# Substitutions in a minibinder against a Longimonas LemA family protein

The starting design is a 66-residue minibinder that lays two helices against a largely helical surface of its target, a LemA family protein from Longimonas.

Target sequence: MLAFTTRSHVPILGVLALMLLLTGCRTYGGYDTEARTYAQMQQANSQFADDLTRAEGELDALQNAASTNANLEPMAEHYADLVESHRETLETHQALVESLSADTGYRTLSRQYGRLVTEQRMLGQQYRSVTERVYAAVTGNPEPTRMVPESESYTTPYIYRRMENQPMRTMSAALNGRL

Starting design: MNLKDLFDSEDDYIEFLQKLVEELVPIVYKIVSYAVKSGMSEKDINKIETKLYKIVKKIFNYGLNQ

The predicted pose of the binder on its target:
Amino acid sequence: MLAFTTRSHVPILGVLALMLLLTGCRTYGGYDTEARTYAQMQQANSQFADDLTRAEGELDALQNAASTNANLEPMAEHYADLVESHRETLETHQALVESLSADTGYRTLSRQYGRLVTEQRMLGQQYRSVTERVYAAVTGNPEPTRMVPESESYTTPYIYRRMENQPMRTMSAALNGRL
Amino acid sequence: MNLKDLFDSEDDYIEFLQKLVEELVPIVYKIVSYAVKSGMSEKDINKIETKLYKIVKKIFNYGLNQ
């Protein structure tokens, strides 16, 4: 669903928000711009940790359902692999954040922040993919709502927006055949 | 010539790389959707989707390390 392309000026607001974040990194004393970028990086990583706790709860629900529905076992195995990848990625991202500081040069902070949020987003898309296949398996609908991400948002933290603000089906909703 | 040198600033280059990933993700979705429609097993879908996102990650990291 292309929920974010309802008007031609809506992308302008998204671009302005991104430009304000990037402009803040450019226009004032280096340490203030660097401190803001580092704080955004810490916040994105904190949200990613919260997302892991949520994903672990959803995995438990899927594994319980798979204990009485063998058709769900491969998807439960796939989701478990994603949760393990999430843990490993979070450990890497936590180590990265700890290796940096507000005094790290802006070039390094900007590059590592971009890497961090992009990797987190890609994992979020994989969670969505498995969840939609669970919905299809439960309902017998071979093509559940397919949400092709629109390229109308380039904001960071990217994964945060996709995990929180995009209309996504939770695993609980999928297991109950809900939208 | 280094690809990043085509850009006025580091921020513009990183934005370009993020946009590139944004455009690759729908392609991954389409490939996975085709695999599902073709009756591919969940195990094989897992392998293909994991490999595709690993490739997207490598592309992004290559650009970052320029």

Binder helix 1 runs from target R107 and R111, past T118, to Q125. Helix 2 returns alongside it, from target H78 and R133, across M122, to R115 and R111. All structures and binding outcomes here are computed predictions, not measurements. Each candidate is built on, and compared with, the best design so far, called the reference.

(1) Two changes are made to the binder, F60L and N65T, and the predicted outcome is essentially no change. Binder F60 lies against target G114, R115 and T118, whereas the smaller leucine keeps only T118. Position 65 grazes target R111 with either side chain. Elsewhere, the salt bridge from binder K57 to target E119 is among the contacts lost. A smaller hydrophobic residue appears tolerable at 60, but neither substitution is kept.

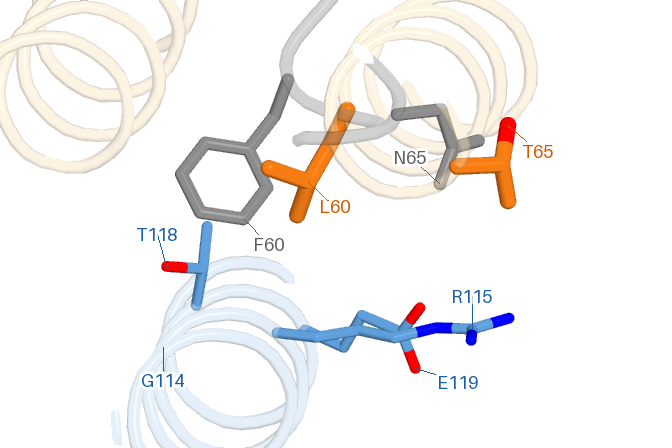
F60L and N65T with target G114, R115, T118 and E119, showing old side chains in gray, new ones in orange and target residues in blue. Only one of the repeated predictions is pictured each time, with dashes for its possible hydrogen bonds; a bond that most other predictions lack is treated as absent in the text.

(2) Prediction places the candidate with E22K and L64F far below the reference. Binder E22 ordinarily pairs with target R121, while L64 rests on target R111 and R115. The candidate has no reliable placement, so its contacts cannot be read. Lysine could be repelled by the arginine, and phenylalanine could crowd the end of helix 2, but the two effects are not separated.

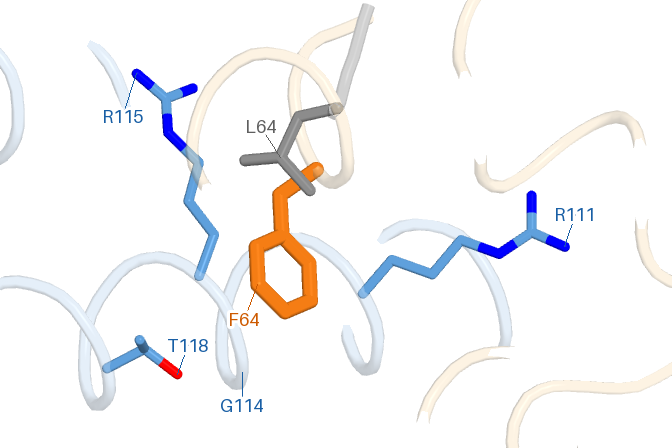
L64F with target R111, G114, R115 and T118.

(3) With K4L and V32Y, predicted binding suffers greatly. In the reference, binder K4 sits near the like charges of target R107 and R111, and V32 only brushes target S129 and R133. Removing the lysine would seem helpful, yet no dependable complex emerges. One possibility is that tyrosine is too large for the space at position 32.

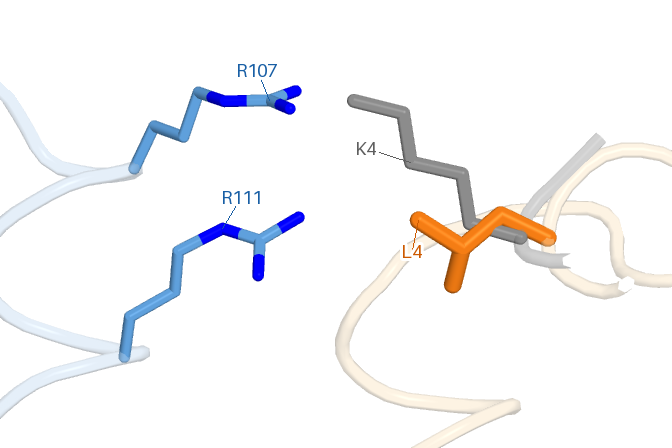
K4L, laid onto the reference pose, with target R107 and R111.

(4) Against the target, the K19R and Y53A candidate is predicted to perform far worse than the reference. The ring of binder Y53 covers target M122, Q125 and Q126, and alanine retains only a faint touch on M122 and Q126. The binder shifts, and R19 skims target T23 and G24, where lysine had no steady partner. Lost aromatic packing is the likelier cause, although it is not tested alone.

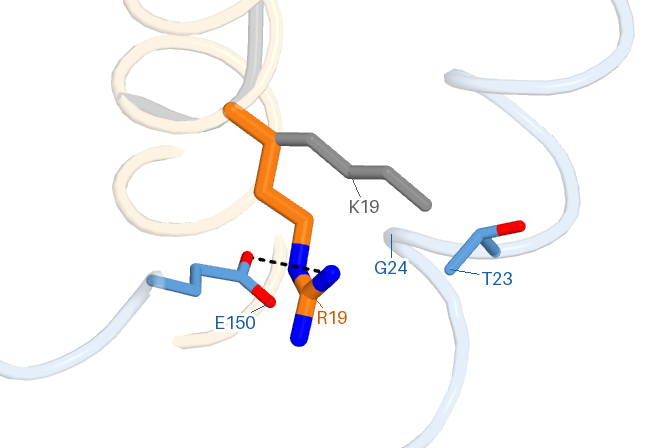
K19R with target T23, G24 and E150, the old binder laid onto the new pose.

(5) For I14W with Q18N, the expected result is a much looser binder than the reference. Binder I14 fits against target S110 and R111, and Q18 lightly meets target G114, V117 and T118. The candidate cannot be placed with confidence. Tryptophan may be too bulky where the helices approach each other, though shortening residue 18 could also matter.

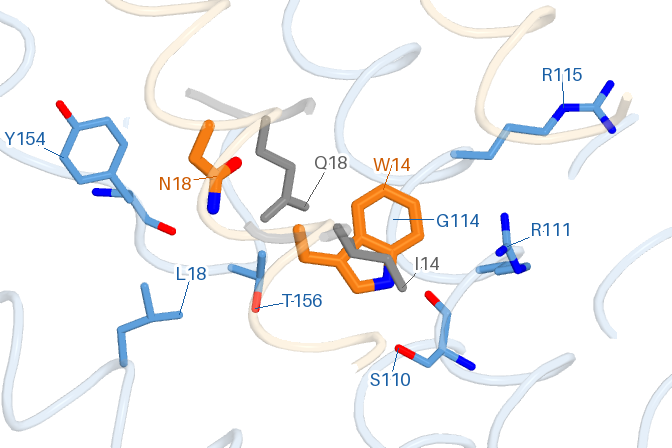
I14W and Q18N, laid onto the reference pose, with target residues including S110, R111, G114 and R115.

(6) The D11T and N46L candidate is a weaker predicted binder than the reference. Binder T11 keeps the hydrogen bond to target Y106 and touches Y31, but lacks the aspartate's salt bridge to target R26. Binder L46 still leans on target H78, without the asparagine's hydrogen bonds to H78 and D81. The pose also moves, and the decline cannot be assigned to either site.

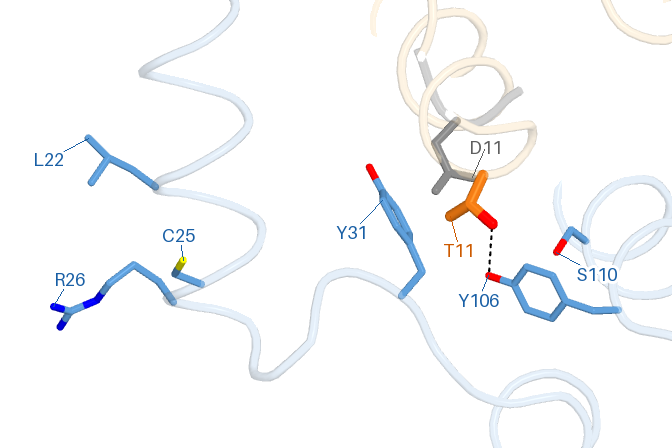
D11T with target residues including R26, Y31, Y106 and S110.

(7) The binder receives I14A and I45V, and the computed outcome is a decline. Alanine at 14 no longer holds contact with target S110 and R111, whereas valine at 45 still meets target R133. As the binder shifts, its D11 stops packing against target Y106 and its E22 loses the salt bridge to target R121. The contacts point more toward position 14, where a methyl group seems too short.

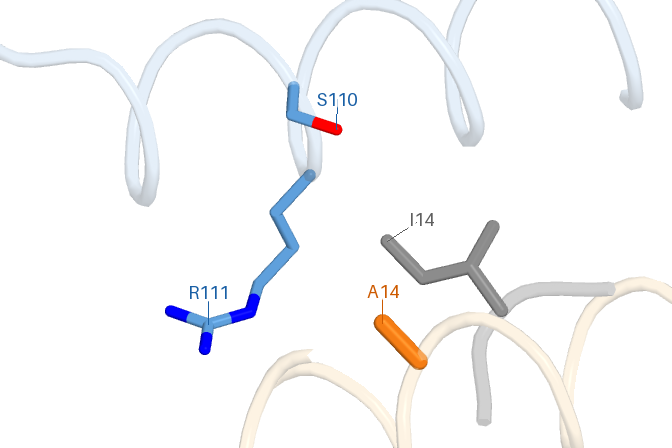
I14A with target S110 and R111.

(8) Modelling ranks V32T with E49Y far below the reference. Binder E49 normally lies against target Q126, hydrogen-bonds to S129 and pairs with R133, while binder V32 is marginal to the same patch. No trustworthy pose results. Exchanging a well-partnered carboxylate for a large neutral ring is a plausible cause, but added polarity at 32 is not excluded.

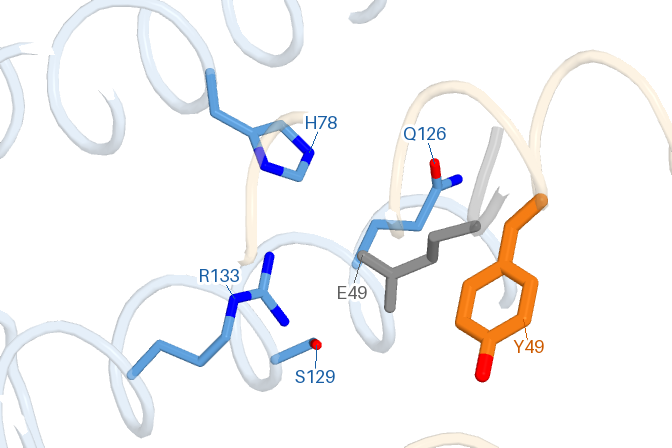
E49Y, laid onto the reference pose, with target H78, Q126, S129 and R133.

(9) With N46R and N61T, predicted binding is largely unaffected. Binder R46 stays against target H78 and replaces the asparagine's hydrogen bonds with salt bridges to target E77 and D81. Threonine at 61 gives up a glancing contact with target R115, and binder K57 loses its bridge to target E119. Arginine suits the acidic patch, yet the pair brings no net gain and is not kept.

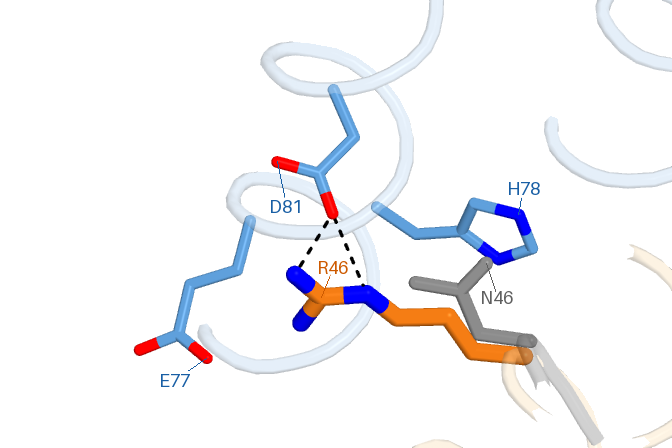
N46R with target E77, H78 and D81.

(10) Against the target, the D11L and I45E candidate performs far worse than the reference in the prediction. Leucine cannot reproduce the polar bonds from binder D11 to target R26 and Y106. Glutamate at 45 might in principle pair with target R133, but it removes the hydrophobic surface on which that arginine rests. With the bound arrangement uncertain, both explanations remain inferences.

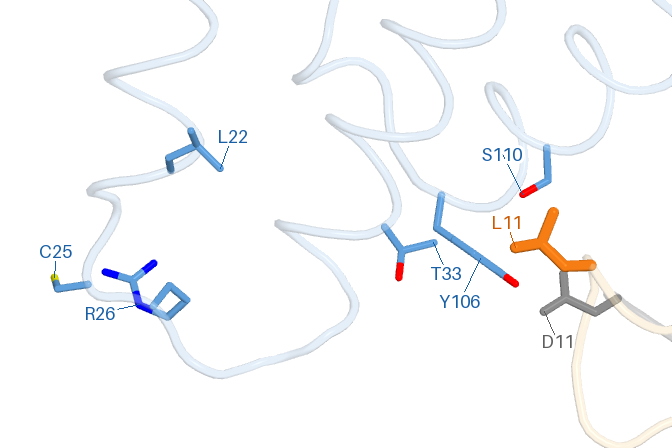
D11L with target residues including R26, Y106 and S110.

(11) Y53N together with V56F is expected to bind much more loosely than the reference. Binder Y53 and V56 both press on target M122, and the tyrosine extends to target Q125 and Q126. The substitutions shrink one side chain and enlarge its neighbour, and no well-defined complex is found. The fit around the methionine may depend on where the bulk sits.

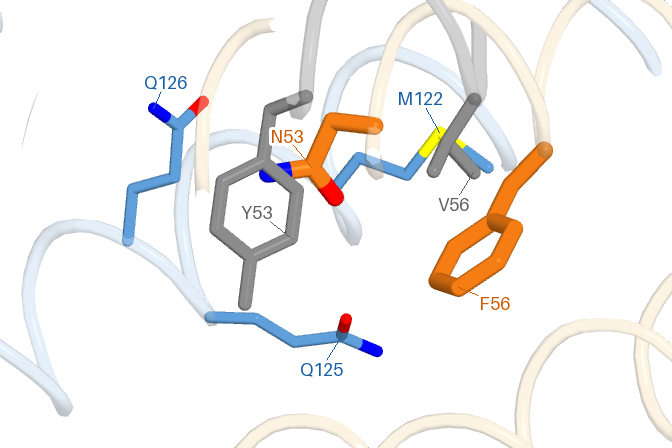
Y53N and V56F with target M122, Q125 and Q126.

(12) The I14A and E22P candidate is modelled as a far weaker binder than the reference. Its position on the target is unresolved. Alanine again removes the bulk that meets target S110 and R111. Proline cannot pair with target R121 and, lacking a backbone amide hydrogen, may distort helix 1. The fall is larger than in candidate 7, which also carries I14A, suggesting an added cost from proline.

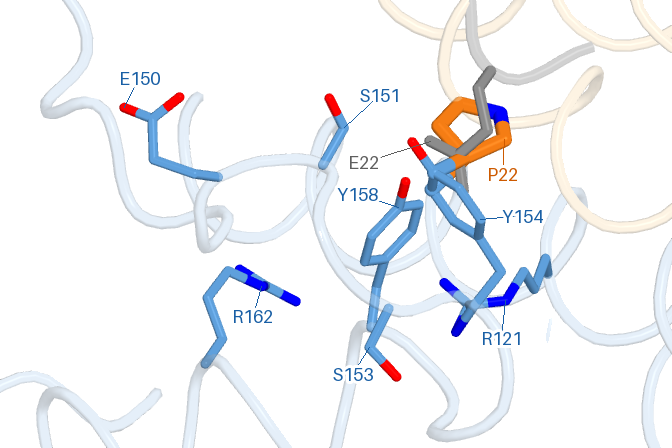
E22P with target residues including R121, Y154 and Y158.

(13) D12S and Y53K are introduced, and the predicted outcome is a steep decline. Binder D12 has only a fringe contact with target R26, whereas Y53 sits centrally on target M122, Q125 and Q126. The candidate yields no credible pose. Every replacement of Y53 so far accompanies a large loss, which suggests that the ring matters, although each comes with a second substitution.

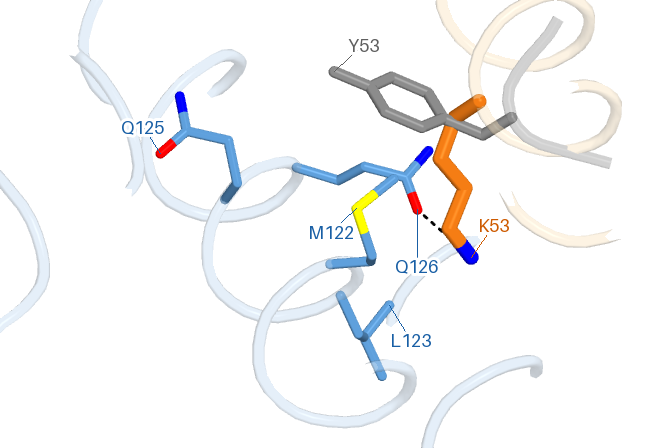
Y53K with target M122, L123, Q125 and Q126.

(14) Computation puts E22P with N46D far below the reference. Proline again interrupts helix 1 and removes the charge facing target R121. Aspartate at 46 sets a negative charge near target D81, to which the asparagine hydrogen-bonds. Either could explain why no convincing placement is found, and the starting design remains the reference.

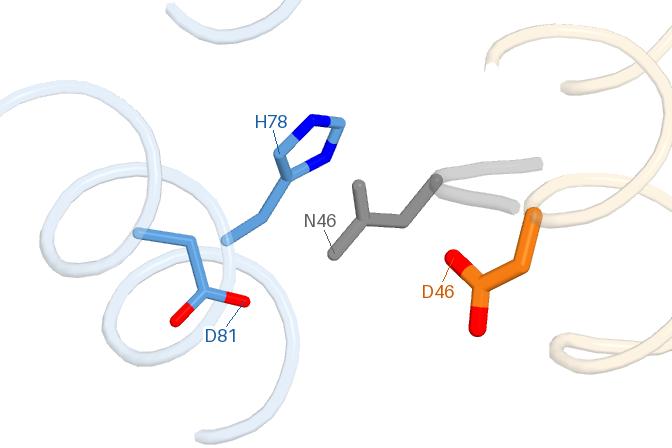
N46D, laid onto the reference pose, with target H78 and D81.

(15) With K4Y and N46A, predicted binding improves. Binder Y4 makes little contact with target R107 and R111, but it removes a positive charge from beside them. Binder A46 still touches target H78, without the former hydrogen bonds. Binder Y29 gains contact with target S129, while the salt bridges from binder E22 and K57 to target R121 and E119 lapse. Reduced repulsion and alanine's preference for helices are both plausible contributors. Both substitutions are carried forward in the new reference.

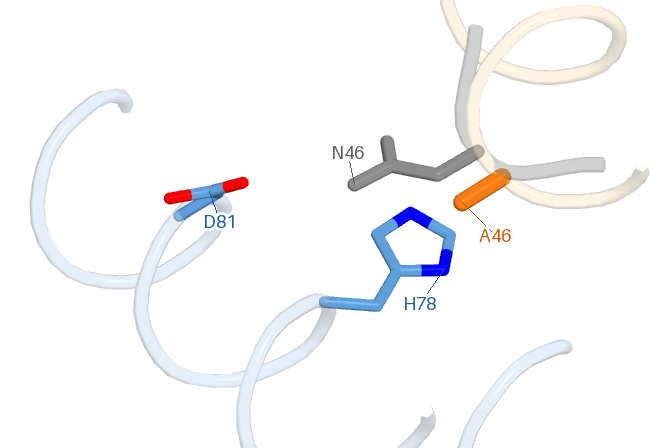
N46A with target H78 and D81.

(16) Against the target, the Y29Q and I45V candidate is predicted to perform better than the reference. Binder Y29 hydrogen-bonds to target Q125 and lies against Q125, S129 and M147. In a shifted pose, glutamine instead hydrogen-bonds to target S129, and binder V45 preserves the contact with target R133. The smaller side chains may let the helices settle differently, but the contacts alone do not explain the gain. Both substitutions join the reference.

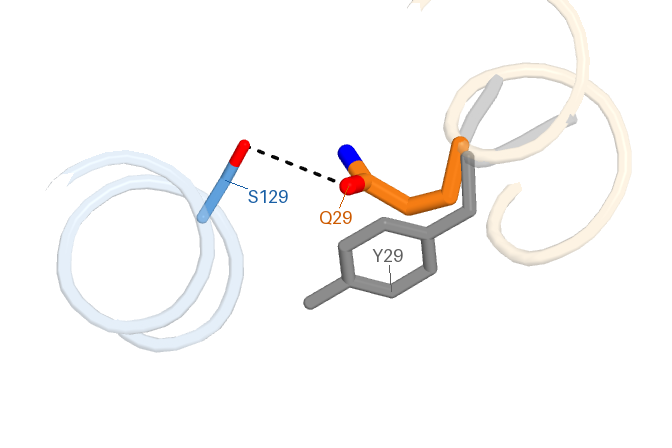
Y29Q with target S129, the old binder laid onto the new pose.

(17) For E22D with G63L, expected binding is on par with the reference. Binder E22 has no steady partner at this stage, and aspartate restores a salt bridge to target R121. Leucine at 63 loses the glycine's slight contact with target R111. Binder E15 also reaches target Y158, and binder N61 hydrogen-bonds to target E119. These additions bring no evident advantage, so the reference stands.

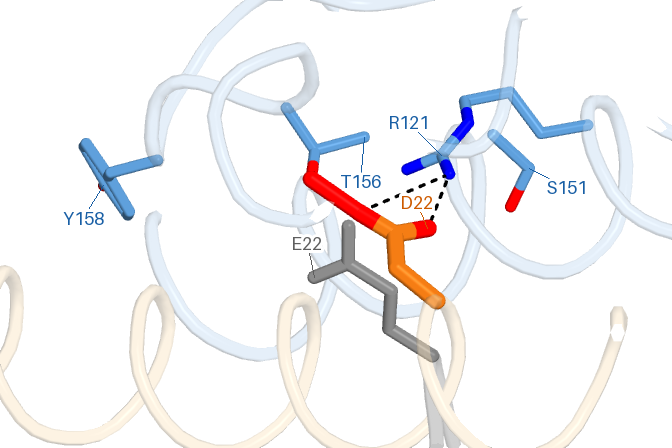
E22D with target R121, S151, T156 and Y158.

(18) The I14V and N61L candidate is little different from the reference in predicted binding. Binder V14 keeps the isoleucine's packing on target R111, and L61 settles against target R115, which the asparagine only grazes. The pose shifts, with binder D11 gaining a hydrogen bond to target S110 and binder F60 leaving target G114. A modest branched side chain seems sufficient at 14. Neither substitution is retained.

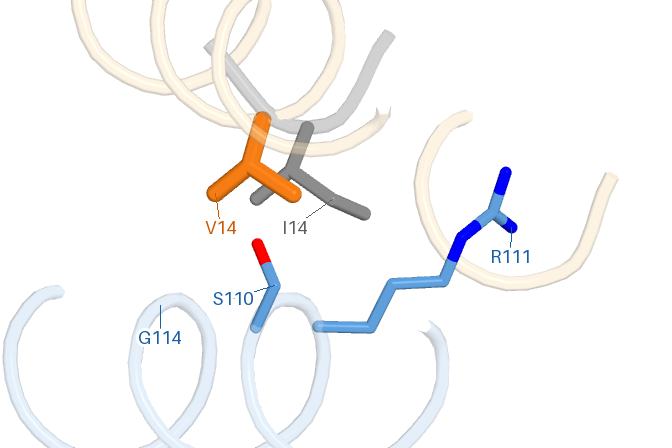
I14V with target S110, R111 and G114.

The best design overall is candidate 16, which carries K4Y, Y29Q, I45V and N46A. It ranks far above the starting design in predicted binding, and its interface is modelled with confidence.

Final design: MNLYDLFDSEDDYIEFLQKLVEELVPIVQKIVSYAVKSGMSEKDVAKIETKLYKIVKKIFNYGLNQ

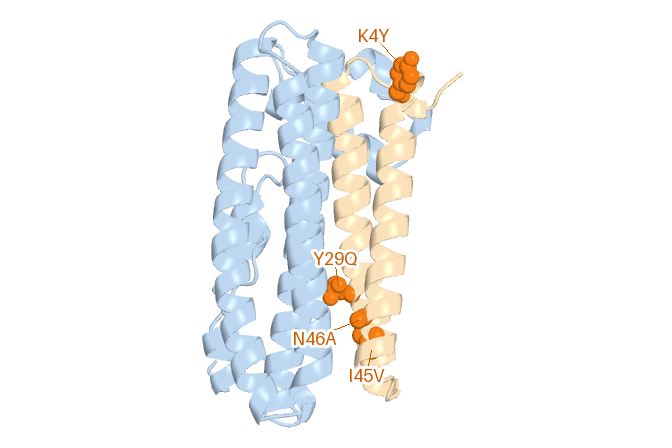
The whole final complex, with the target in pale blue, the binder in pale orange and the side chains that differ from the start as orange spheres.

For this target, the predictions favor a hydrophobic centre with acidic residues at both ends. In the centre, binder V21, Y53, V56 and K57 gather around target M122, V25 meets target Q125, and F60 and L64 continue the packing toward target T118, R115 and R111. At one end, binder E10 pairs with target R107 and R111, and D11 hydrogen-bonds to target Y106. At the other, binder E42 and E49 pair with target R133, while Q29 and E49 hydrogen-bond to target S129.

Because all substitutions come in pairs, preferences at single binder positions are inferred. The predictions favor keeping tyrosine at 53 and carboxylates at 11 and 49, with isoleucine or valine at 14 and 45 and phenylalanine or leucine at 60. The gains come with neutral tyrosine at 4 alongside alanine at 46, and with glutamine at 29 alongside valine at 45. The predictions argue against proline or lysine at 22, alanine or tryptophan at 14, acidic residues at 45 or 46, and tyrosine or threonine at 32. Extra salt bridges do not reliably improve predicted binding, so the favored design first preserves its central packing and the acids that face the target's arginines at either end.